Interviewer: The target is an ABM domain-containing protein: MIVIHASFPLDPDRRDDALELIDDLVAESQTEDGVIDYRAATDVSDPNLVRFFEQYEDEAAFAEHGQSEHFQEFAAALPDLLAGEPDVTRFDVESAEDVEV

The starting minibinder is: SEAARKYQQMFDELEAFRQQVAERLKLNPDAARKVGNFAFFVEQMIKVHQAGGFDPDEVREMFDKFLGGLEKKMEELAAEQ

Predicted structure:
């Protein structure tokens, strides 16, 4: 199982446009068979920083997402939306469980 | 290994692209920075796939789409100078 955490510093003047594209990206990504979870949120300390939390069943699912039309459309728009360098971290995990509290 | 050579070719192409950005957009540092931010993202995506042992031929398809888009964006911005 693969977990991706990515951060995208957004241009404040383009933030609303970016959030519309991200909303569509999230919705389309959740329809992919190998995507366990796909979420985006703004950072509490920086409303112009968007964080993605992504979970994939395997390498094939992760690769299929990167080649998807909805991801490619988002990626093509990124040069106009970013204020800085994105950051991408990969976690290779054995399992994930919801913890009952 | 052959996989390592295929990944290195993609990194070499991206570095060649960075050199083109520096030359073609030298009069517009904000445009160069925007293209550079995305080139950095592409590099990170390739590295994440390499770390996972992905078939570099499959990664090449994604890379070519991204690099083609970057080249087009650079040409548009250079024409605006």

Designer: Every structure here is a model of the binder with its target, and every binding outcome is predicted rather than measured.

Interviewer: What does F54Y/K73D do to the binder?

Designer: It gives a predicted loss. In the parent sequence, loop residue F54 rests against target E59 and A63, while K73 in helix 3 forms a salt bridge with target D80. Aspartate could repel D80, but the variant cannot be placed reliably on the target, and neither substitution is isolated.

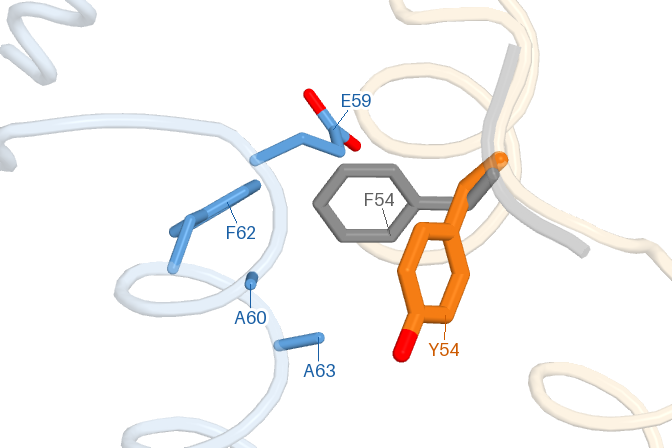
Binder F54Y near target E59 and A63, with the old side chain gray, the new one orange and target residues blue. The close-ups each come from a single predicted structure, whose polar contacts are dashed; only those that persist from model to model count as bonds in the text.

Interviewer: What about F38H/F40Y in helix 2?

Designer: Computed binding goes down. The parent's F38 touches target A75, L78 and P79, and its F40 touches target E85. The variant's modeled position is too uncertain to show what replaces those contacts.

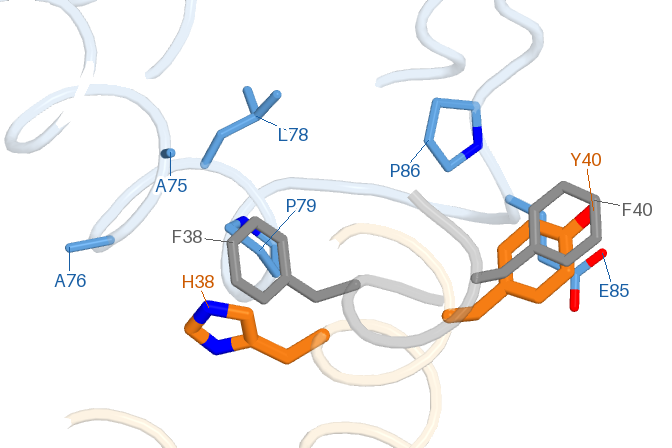
Binder F38H/F40Y beside target A75, L78, P79 and E85.

Interviewer: And F38H alone?

Designer: That is also predicted to be damaging, so the loss does not require F40Y. Again no dependable complex emerges. My inference is that polar histidine suits the nonpolar patch at target A75, L78 and P79 poorly. The starting sequence remains the parent.

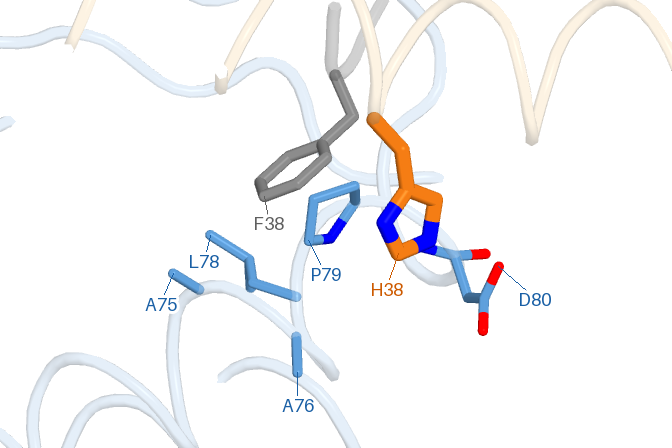
Binder F38H beside target A75, L78 and P79.

Interviewer: How does N37Y/F66M fare?

Designer: It brings a predicted gain and becomes the parent sequence. In helix 2, Y37 keeps asparagine's contacts with target L82, G84 and E85 and adds A83. In helix 3, M66 keeps target F71 but gives up Q72 and A75. Binder V48 also gains target V88. The ring may cover the target loop better, or flexible methionine may fit more easily; the pair doesn't separate them.

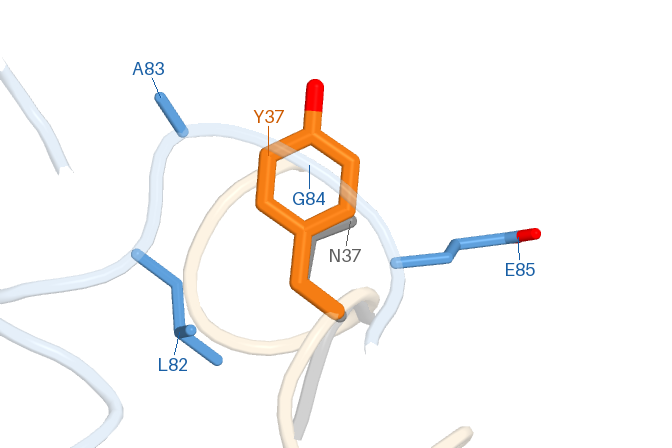
Binder N37Y beside target L82, A83, G84 and E85.

Interviewer: What happens with E61K/K73R in helix 3?

Designer: Computed binding goes up sharply, and both substitutions carry forward. Binder K61 lies against target Q67, which glutamate only grazed, while R73 preserves the salt bridge to target D80. Swapping a negative charge for a positive one may suit this acidic target, but these modest contact changes don't explain so large a gain or assign it to either substitution.

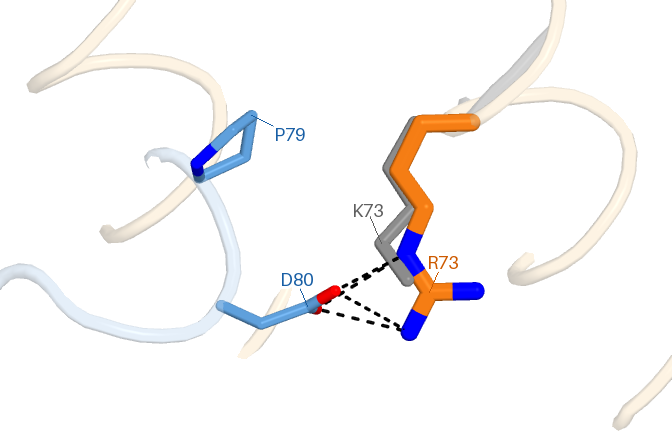
Binder K73R beside target P79 and D80.

Interviewer: And F54A in the binder's loop?

Designer: It is computed to be favorable and joins the parent sequence. Phenylalanine contacts target E59, A60 and A63, whereas alanine just brushes E59. Less contact doesn't itself explain a gain, though a bulky ring may sit awkwardly beside that acidic residue.

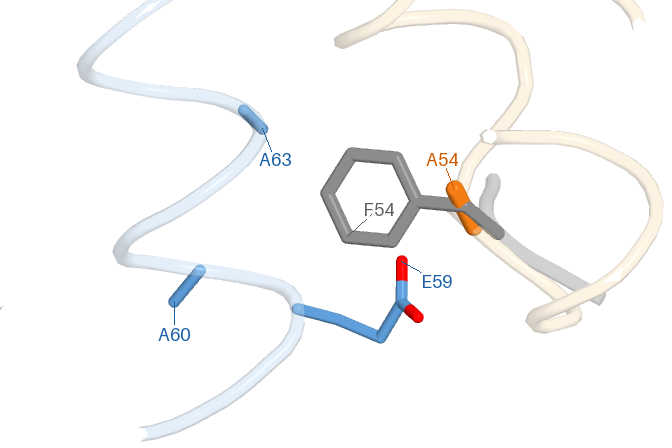
Binder F54A beside target E59, A60 and A63.

Interviewer: What does F40N/G52Y do?

Designer: It produces a large predicted loss and is dropped. Binder N40 adds a hydrogen bond to target E85. Y52, also in helix 2, presses against target I2, E59, R90 and D92, where glycine hardly reached E59 and R90. Binder Q44 trades packing against target D87 and V88 for hydrogen bonds to the P86 and V88 backbones. The added contacts don't account for the loss; perhaps tyrosine strains a site suited to glycine, but it is not tested alone.

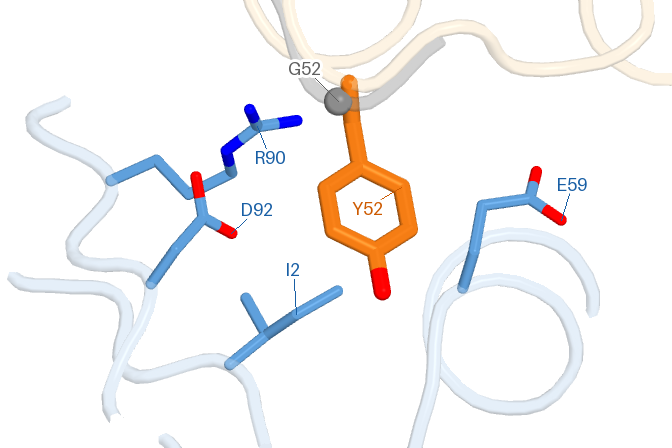
Binder G52Y beside target I2, E59, R90 and D92.

Interviewer: How about F38A?

Designer: This is predicted to be advantageous, and it is kept. A38 loses target A75 but retains L78 and P79. Binder K34 and V35 now reach target P79 and binder M45 reaches target F62, although Q44 leaves target D87. Taken with the histidine result, this suggests that a small nonpolar residue suits the patch and lets helix 2 settle against it.

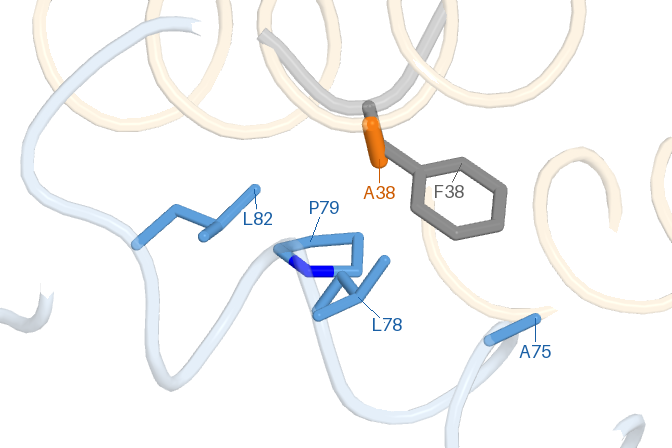
Binder F38A beside target A75, L78 and P79.

Interviewer: What comes of Y37W?

Designer: Computed binding is essentially unchanged, so tyrosine stays. Tryptophan covers the same target loop, L82 through E85, and its larger ring finds no new partner.

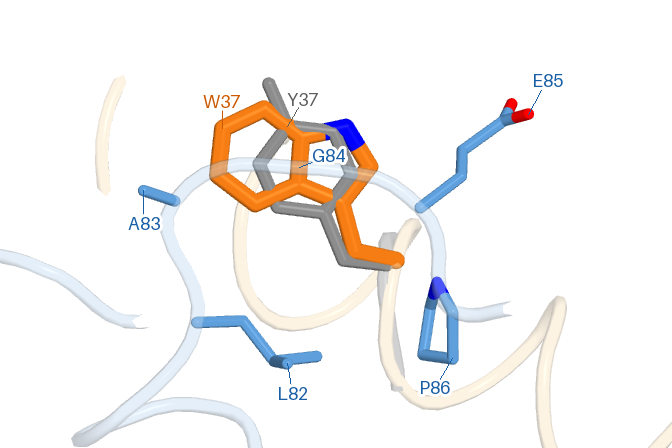
Binder Y37W beside target L82 through P86.

Interviewer: And F40L/R73M?

Designer: The pair is predicted to be tolerated, without displacing the parent. L40 keeps target E85 but loses P86, whose backbone now hydrogen-bonds with binder Q44. M73 keeps target P79 but cannot form the salt bridge to D80. That bridge seems dispensable, unless the other changes compensate.

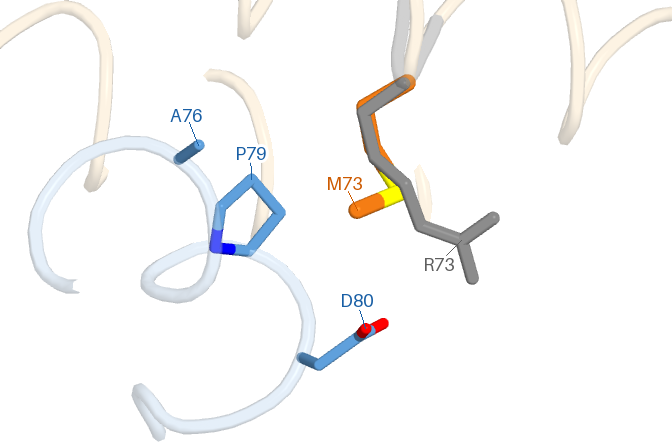
Binder R73M beside target A76, P79 and D80.

Interviewer: What about Q44V in helix 2?

Designer: Computed binding holds level, and Q44 stays. Either side chain lies against target V88, suggesting that glutamine's polar tip is not essential there.

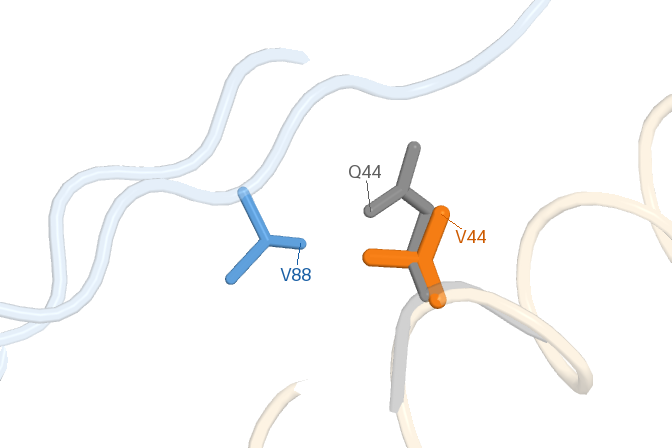
Binder Q44V beside target V88.

Interviewer: How does K65R in helix 3 compare?

Designer: It is computed to be neutral and is not adopted. Arginine preserves the contact with target Q72 and the hydrogen bond to the Q67 backbone, and adds a salt bridge to target E69. Such bridges often yield little because both charges already interact well with water, which may apply here.

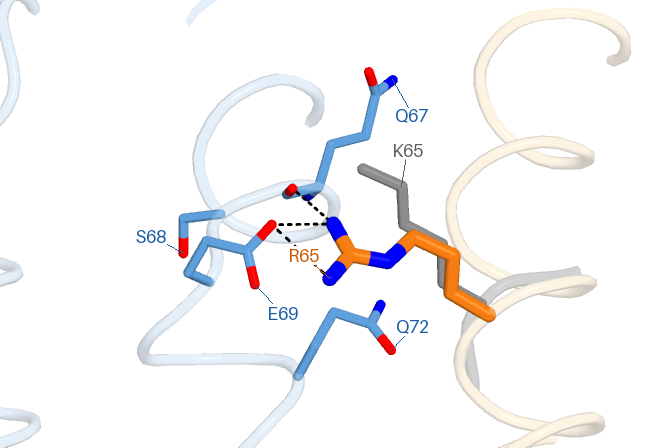
Binder K65R beside target Q67, E69 and Q72.

Interviewer: And Y37H?

Designer: There is no clear predicted gain or loss, so the parent stands. Histidine retains target L82 and G84 while losing A83 and E85. Three different rings fare similarly here, so full coverage of the loop may be unnecessary.

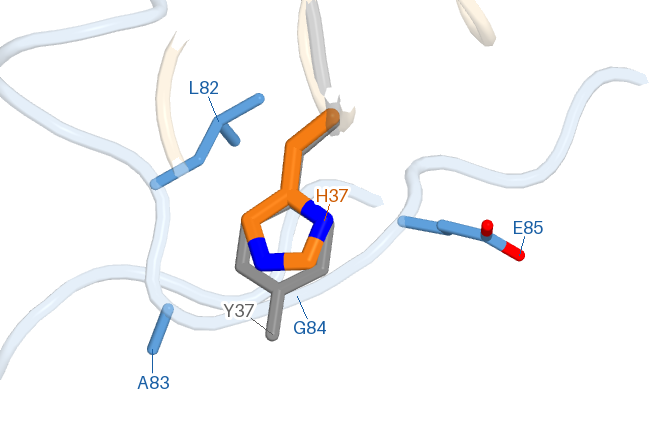
Binder Y37H beside target L82, A83, G84 and E85.

Interviewer: What does K34R/F40S in helix 2 change?

Designer: Computed binding stays about the same, and neither is kept. Like lysine, R34 pairs with target D11 and touches P79. S40 holds target E85 but loses P86, while binder Q44 gains hydrogen bonds to the target backbone at P86 and V88. Those may offset the missing ring, or the ring may matter little.

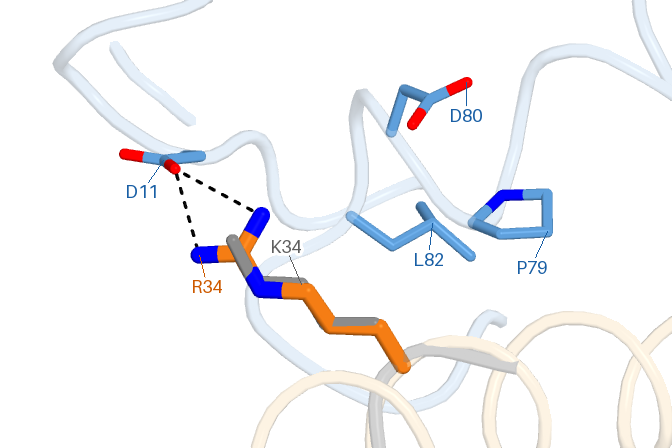
Binder K34R beside target D11 and P79.

Interviewer: How about M66H/G69V in helix 3?

Designer: It is computed to be strongly unfavorable and is discarded. H66 touches target F71 and Q72 but lacks the parent's backbone hydrogen bond to Q72, and V69 meets target A76, which glycine scarcely reached. Binder K34 and V35 lose target P79, and M62 loses its backbone hydrogen bond to target Q72. Valine's bulk may wedge the surfaces apart, or histidine may be too polar beside F71.

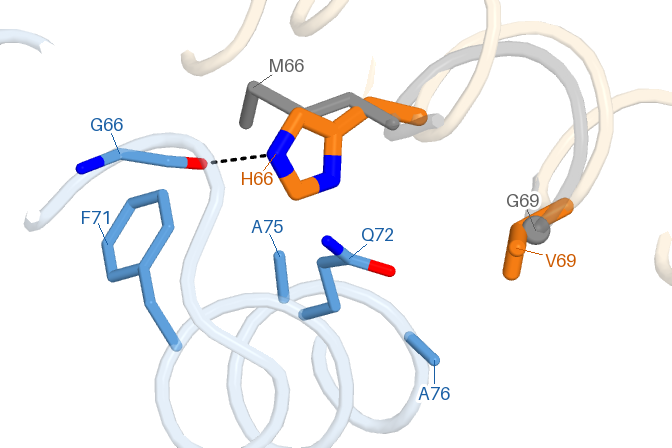
Binder M66H/G69V beside target F71, Q72 and A76.

Interviewer: And K34R/K65G?

Designer: Both together are predicted to be tolerated, leaving the parent in place. G65 loses the hydrogen bond to target Q67 and most contact with Q72. R34 keeps its partners and adds a hydrogen bond to the target L82 backbone, while binder M62 and M66 gain target F71 and A75, respectively. These effects may cancel, or each may be small.

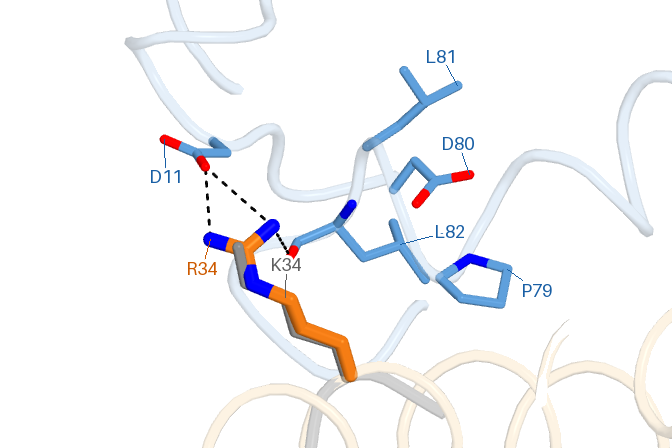
Binder K34R beside target D11, P79 and L82.

Interviewer: What happens with F40Y/H49M?

Designer: Computed binding hardly moves, so the parent is retained. Y40 meets target E85 and P86 just as phenylalanine does. M49, in helix 2, keeps target F62 but loses A63 and the hydrogen bond to E59, suggesting that neither is essential.

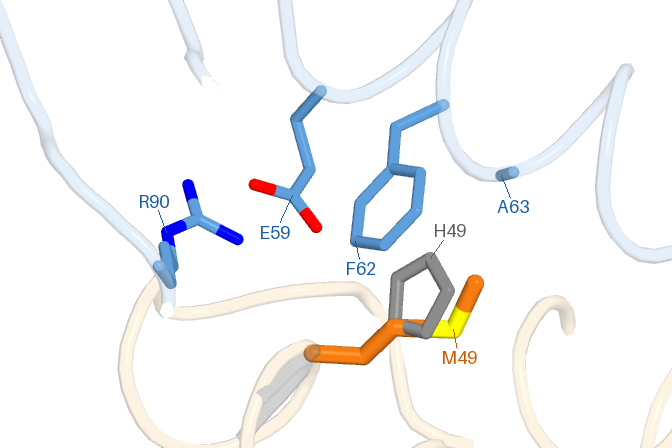
Binder H49M beside target E59, F62 and A63.

Interviewer: Which sequence ranks best overall?

Designer: The one carrying N37Y/F38A/F54A/E61K/F66M/K73R, with a large predicted gain over the start: SEAARKYQQMFDELEAFRQQVAERLKLNPDAARKVGYAAFFVEQMIKVHQAGGADPDEVRKMFDKMLGGLEKRMEELAAEQ

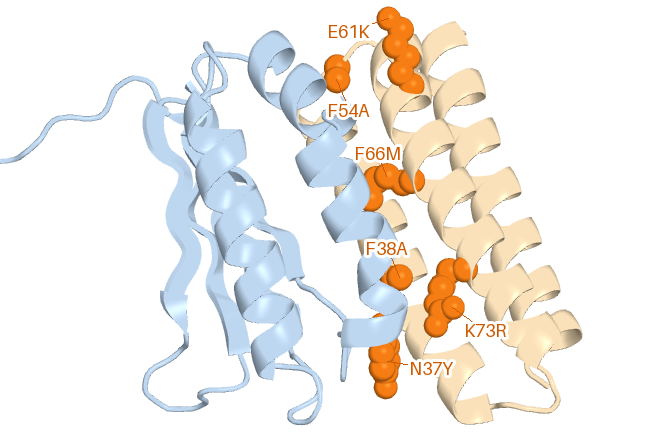
The whole final complex, with the target pale blue, the binder pale orange and side chains that differ from the start as orange spheres.

Interviewer: What does this target want from a binder?

Designer: The predictions favor a largely nonpolar face on helices 2 and 3. Binder F41 sits against target F8, F71, L78, P86 and V88, with M45 and V48 against target F62, though none of these binder positions is varied. The clearest preferences are for alanine at binder 38 and 54. Paired substitutions support a ring at 37, methionine at 66, lysine at 61 and arginine at 73. Positions 40, 44, 49 and 65 appear more permissive, and 34 accepts either lysine or arginine opposite target D11.

The predictions argue against histidine at 38 and against the combinations F54Y/K73D, F40N/G52Y and M66H/G69V. Both large losses involve replacing a binder glycine close to the target, so keeping 52 and 69 small looks prudent, even where a bigger side chain would add contacts.